The target is the copper chaperone CopZ from Alkalibaculum, possibly a single domain of it: MKKTRLCIDGIVDKETQDRVIHQLYNMNGIREAQLSSDKQAIEVIYDEKTSSEEINNHLQNNGYKIFK

The starting antibody Fv, with its heavy chain (HC) and light chain (LC) each numbered sequentially: VH: EVHLQQSGPELVKPGASVKMSCKTSGYDITRYEFHWMKQSHGKSLEWIGGIRVANNETTYNQKFKVRATLTVGRSSSTAYMDLRSLTSEDSAVYYCVRRYDEGGLREDVWGAGTTVTVSS VL: DIVLTQSPGSLTVSLGQRATISCRASESLLFDGINFFHWYQQKPGQSPKLLIYRGSKLAFGIPARFNGSGSGTDFALTINPVEADDVATYFCQQDFSDPETFGGGTKLEIK

All structures and changes in binding described here are computational predictions, not experimental observations.

## Mutant 1

LC F36→W enlarges an aromatic residue in CDR-L1 that rests against target M1. In terms of predicted binding, the mutation is a large step backward from the parent sequence. The model cannot place the mutant reliably on the target, so no new contacts can be assigned. The larger indole ring may be hard to accommodate in this parent's arrangement of loops.

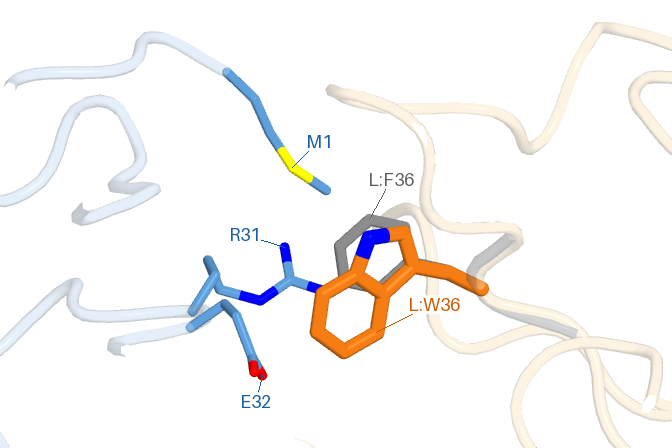
LC F36→W overlaid on the parent pose near target M1, R31 and E32, with the old side chain in gray, the new one in orange and target residues in blue. These views use one predicted model apiece and draw its polar contacts as dashes; some don't hold up in repeat predictions, and the text doesn't count them.

## Mutant 2

This mutant combines HC G104→L and LC F31→W. HC G104, in CDR-H3, hydrogen-bonds through its backbone to target E32, while LC F31, in CDR-L1, lies against target M1, K2 and I45. Scored against the parent sequence, its predicted binding is judged far worse. No dependable binding geometry emerges. Both mutations add bulk at close contacts, and either could be responsible.

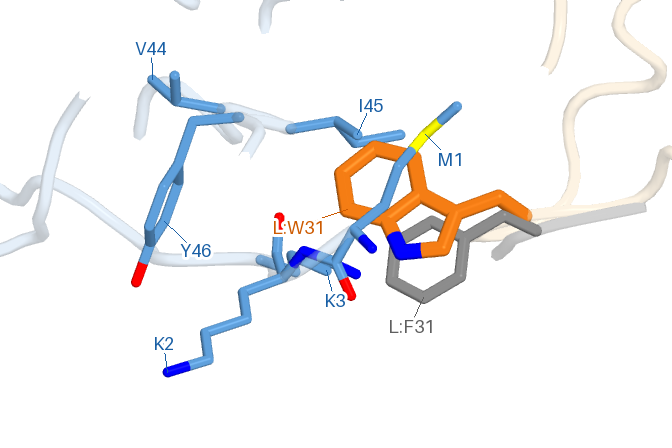
LC F31→W overlaid on the parent pose, with target M1, K2, K3 and I45.

## Mutant 3

HC A54→S adds a hydroxyl to a CDR-H2 residue that touches target N26. Put simply, the mutation is predicted to make the antibody hold the target more tightly.

HC S54 keeps that contact and adds a hydrogen bond to the backbone of target N26. Elsewhere, HC T59 reaches target K49 and HC D101 is no longer close to the similarly charged target E32, although LC D98 now approaches target E48. Serine probably suits this helical site because it supplies a hydrogen bond with little extra volume. The mutant becomes the parent sequence.

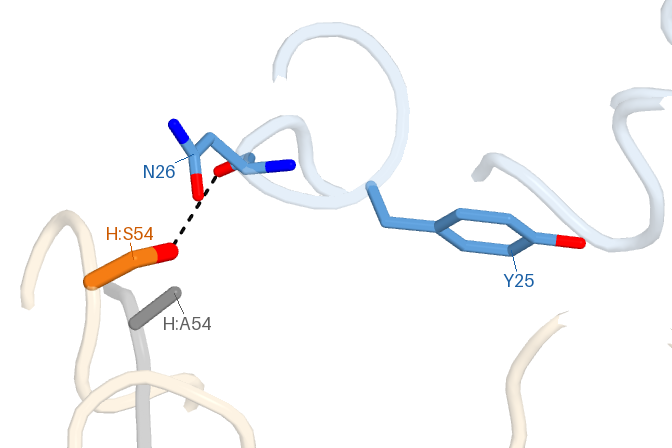
HC A54→S beside target Y25 and N26.

## Mutant 4

LC F36→W is now made in the background containing HC S54, where the phenylalanine contacts both target M1 and R31. Swapped into this parent sequence, the tryptophan is predicted to impair binding severely. The complex again cannot be modelled with confidence, which suggests that the serine in CDR-H2 does not by itself help the interface accept a larger ring.

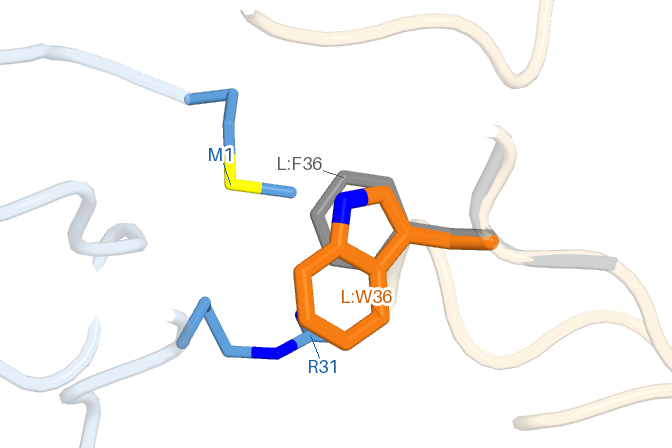
LC F36→W overlaid on the parent pose near target M1 and R31.

## Mutant 5

The mutations are HC D101→L, HC E102→Y and LC F36→I. In CDR-H3, D101 grazes target Y25 and E102 lies against it, while LC F36 contacts target M1 and R31. For predicted binding, the combination is a step backward from the parent sequence.

HC L101 meets target Y25 and bonds to it through its own backbone. HC Y102 contacts target I21 and Y25 and hydrogen-bonds to H22. However, LC I36 only brushes target M1, HC R31 loses its packing with target H22, and the backbone hydrogen bonds of CDR-H2 to the target shift. These losses may outweigh the added helix contacts, but the individual effects cannot be separated.

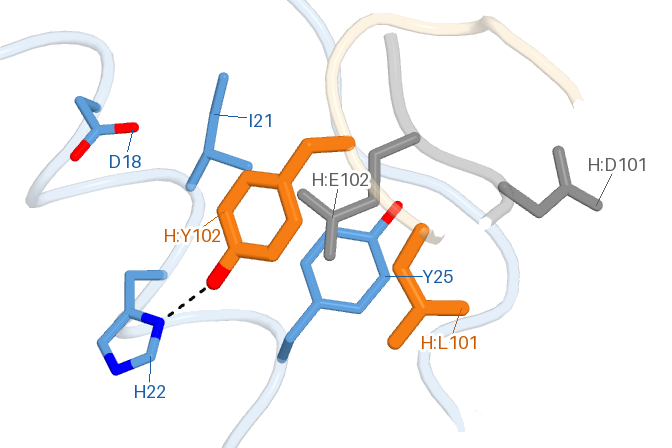
HC E102→Y and HC D101→L near target I21, H22 and Y25, with the parent overlaid on the mutant pose.

## Mutant 6

HC R31→L, HC R52→G and LC D95→I each replace a charged residue. HC R31, in CDR-H1, contacts and hydrogen-bonds to target H22. HC R52, in CDR-H2, lies along target M27 and N28, bonding to N28 and to the backbones of Y25 and M27. LC D95, in CDR-L3, forms a salt bridge and a backbone hydrogen bond with target R31.

The model rates binding far below that of the parent sequence and finds no reliable placement. Removing polar side chains from separate loops at once plausibly leaves too little to orient the antibody.

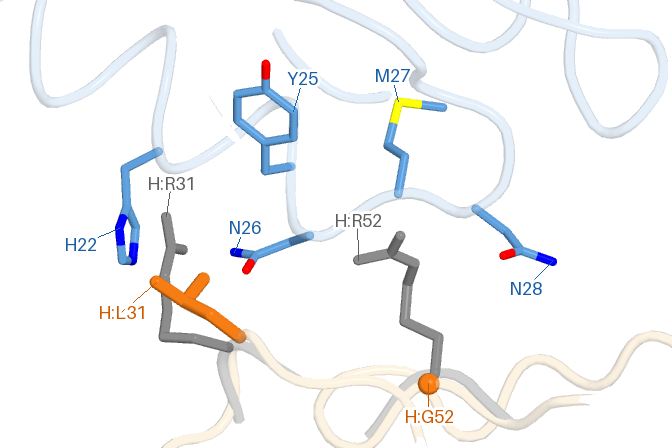
HC R52→G and HC R31→L overlaid on the parent pose, with target H22, Y25, M27 and N28.

## Mutant 7

HC E33→S shortens a CDR-H1 residue that makes only glancing contact with target N28. The antibody is expected to hold the target much less tightly as a result.

HC S33 has no persistent target contact. HC G103 loses its backbone hydrogen bond to target Y25, HC S54 trades its bond to the backbone of target N26 for one to the side chain, and HC D101 again approaches target E32. The small direct contact does not explain so large an effect, and the glutamate may instead support neighboring loops in this parent.

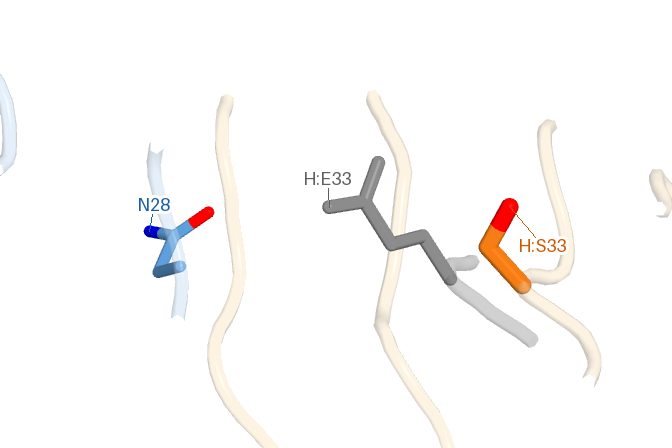
HC E33→S near target N28.

## Mutant 8

HC G103→F puts a ring on a CDR-H3 residue whose backbone hydrogen-bonds to target Y25. Introduced into the parent sequence, it leaves predicted binding essentially unaltered. HC F103 settles against target I21 and H22 but gives up the backbone bond, while HC E57 gains a hydrogen bond to target N28. The gains and the loss may roughly cancel, and the glycine is retained.

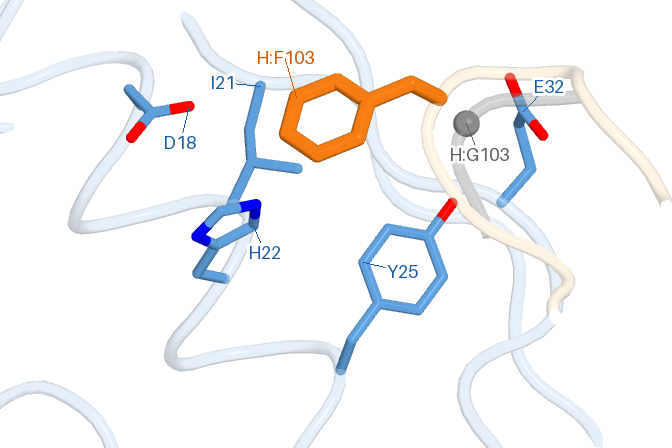
HC G103→F near target I21, H22 and Y25.

## Mutant 9

This mutant carries HC E57→K, HC T59→F and LC D32→F. In CDR-H2, E57 touches target N28 and T59 touches target K49. LC D32, in CDR-L1, contacts target K3 and I45 and forms a salt bridge with K3.

In terms of computed binding, the set is a major setback, and the bound geometry is uncertain. Losing the salt bridge and making CDR-H2 more positive near target K49 are both plausible causes, though neither is tested alone.

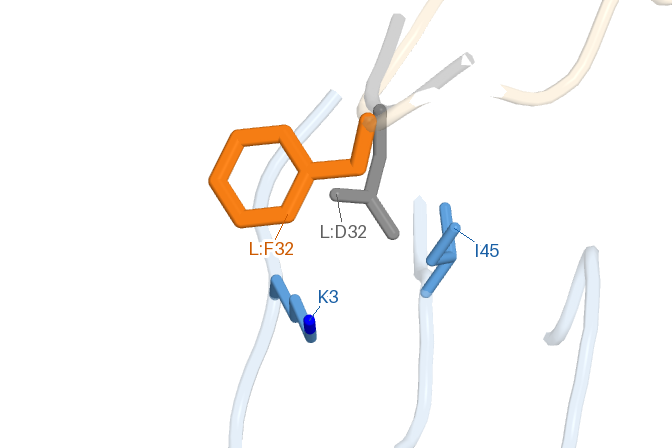
LC D32→F beside target K3 and I45.

## Mutant 10

LC F31→Y adds a hydroxyl to the ring that lies against target M1, K2, K3 and I45. Compared with the parent sequence, its predicted binding is judged far worse.

LC Y31 hydrogen-bonds to the backbone of target M1 but loses contact with K3. HC N55 and E57 gain bonds to target N28, whereas HC R52, T59 and G103 lose interactions with target M27, K49 and Y25, respectively. Fitting the hydroxyl may displace the whole interface. A site closely matched to phenylalanine would also be consistent with the tryptophan in mutant 2.

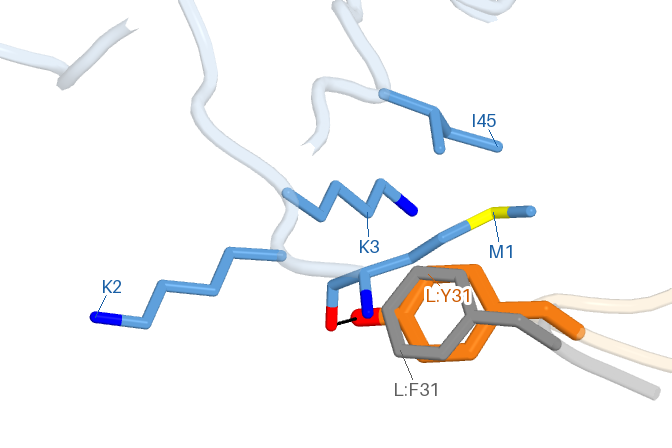
LC F31→Y with target M1, K2, K3 and I45.

## Mutant 11

HC G104→E alters the glycine whose backbone hydrogen-bonds to target E32. Put simply, it is predicted to loosen the antibody's grip greatly, and no trustworthy complex is obtained. A glutamate could be repelled by target E32. The neutral leucine in mutant 2 also accompanied a large predicted loss, so limited room or a need for glycine's backbone flexibility may be the more general explanation.

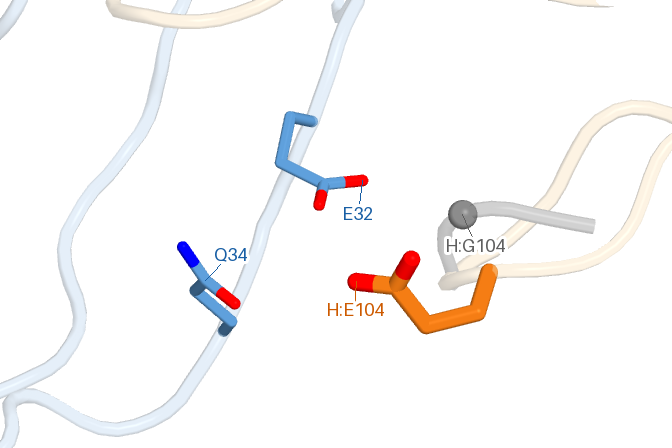
HC G104→E overlaid on the parent pose near target E32 and Q34.

## Mutant 12

The mutations are HC R31→I, HC E33→R and LC R54→N. HC R31 contacts and hydrogen-bonds to target H22, HC E33 skims target N28, and LC R54, in CDR-L2, forms a salt bridge with target E32. Together, the changes sharply impair predicted binding.

HC I31 scarcely reaches target H22, and neither HC R33 nor LC N54 engages the target consistently. HC S54 also loses its hold on target N26. Interactions thus disappear on both chains with little in return, which probably accounts for the decline without singling out any mutation.

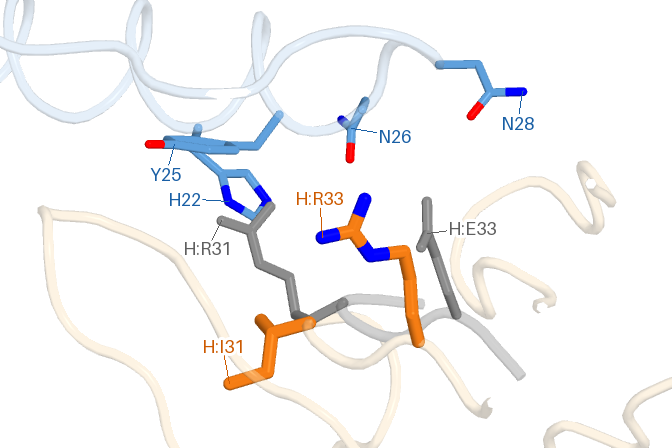
HC R31→I and HC E33→R near target H22, Y25, N26 and N28.

## Mutant 13

LC D98→Y replaces a CDR-L3 aspartate that forms a salt bridge with target K49 but also sits near the negatively charged target E48. In terms of predicted binding, this is a step backward. LC Y98 makes only marginal contact with target R31, D47 and K49, and the salt bridge between LC D95 and target R31 also disappears. The lost charge pairs apparently matter more than any relief of repulsion from target E48.

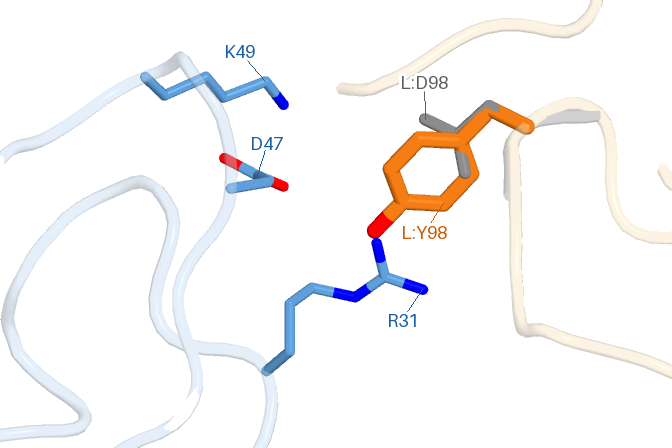
LC D98→Y near target R31, D47 and K49, with the parent overlaid on the mutant pose.

## Mutant 14

This mutant combines HC R31→Y, HC E102→M and LC F36→W. In the parent sequence, HC R31 contacts and hydrogen-bonds to target H22, HC E102 rests against target Y25, and LC F36 touches target M1 and R31. Scored against the parent, its predicted binding is judged better.

HC Y31 stays against target H22, HC M102 spans target I21, H22 and Y25, and LC W36 extends its contacts to target I45. CDR-H2 also rearranges, with R52 now bonding to the backbone of target I30 and S54 to that of target Y25. Flexible, nonpolar methionine plausibly suits this helix face better than glutamate. Because the tryptophan alone was strongly unfavorable, the HC mutations may adjust the pose enough to accommodate it. All three are carried into the new parent sequence.

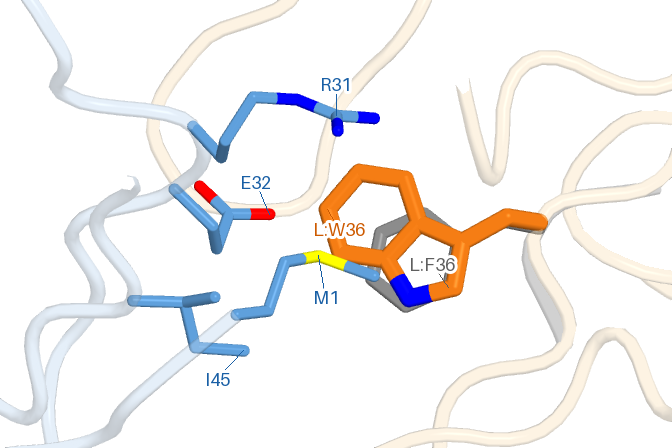
LC F36→W with target M1, R31 and I45, with the parent overlaid on the mutant pose.

## Mutant 15

HC E33→S is paired with HC R52→K. In the current parent, HC E33 has no lasting target contact, while HC R52 lies against target Y25 and hydrogen-bonds to the backbone of target I30. The pair is predicted to make the antibody bind more tightly.

HC S33 and its neighbor Y32 both form backbone hydrogen bonds to target Y25, and HC S54 now touches that ring. HC K52 keeps its contact with target Y25 and bonds to the backbone of target M27. The smaller side chains may let the loops close around the tyrosine. Given mutant 7, the serine's effect seems to depend on the lysine, the mutations from mutant 14, or both. The pair is retained.

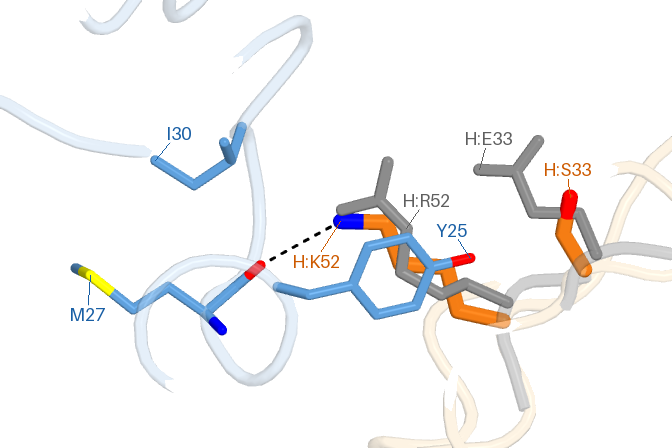
HC R52→K and HC E33→S near target Y25, M27 and I30.

## Final design and target preferences

Mutant 15 is the best design overall: VH: EVHLQQSGPELVKPGASVKMSCKTSGYDITYYSFHWMKQSHGKSLEWIGGIKVSNNETTYNQKFKVRATLTVGRSSSTAYMDLRSLTSEDSAVYYCVRRYDMGGLREDVWGAGTTVTVSS VL: DIVLTQSPGSLTVSLGQRATISCRASESLLFDGINWFHWYQQKPGQSPKLLIYRGSKLAFGIPARFNGSGSGTDFALTINPVEADDVATYFCQQDFSDPETFGGGTKLEIK

It carries HC R31→Y, E33→S, R52→K, A54→S and E102→M, together with LC F36→W. Its interface is modelled with confidence, and its predicted binding is far better than that of the starting antibody.

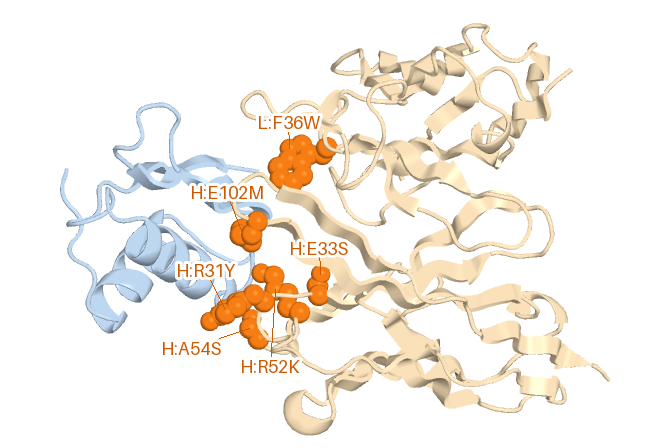
The final complex, with the target in pale blue, the antibody in pale orange and side chains that differ from the start as orange spheres.

The predictions favor a heavy chain that surrounds target Y25. This arrangement uses an aromatic residue at HC 31 against target H22 and Y25, small polar residues at HC 33 and 54, lysine at HC 52, and methionine at HC 102 reaching target I21, Y25, I30, E32 and A33. Polar HC N55 and E57 engage target N26 through G29, and HC E57 pairs with target K49. Glycine at HC 104 preserves a backbone bond to target E32, whereas HC 103 tolerated phenylalanine in an earlier parent.

On the light chain, the predictions favor aromatic coverage of target M1 and I45 by LC F31 and W36, with LC F96 also against target M1. They also favor keeping acidic residues at LC 32, 95 and 98, which in these models pair with target K3, R31 and K49, and arginine at LC 54 opposite target E32. Of these charges, only LC D98 is tested alone.

The predictions argue against adding a side chain at HC 104, enlarging LC F31, or trading salt bridges for nonpolar bulk. LC W36 and HC S33 appear only in favorable designs when accompanied by other mutations, and each is strongly disfavored when introduced alone into an earlier parent.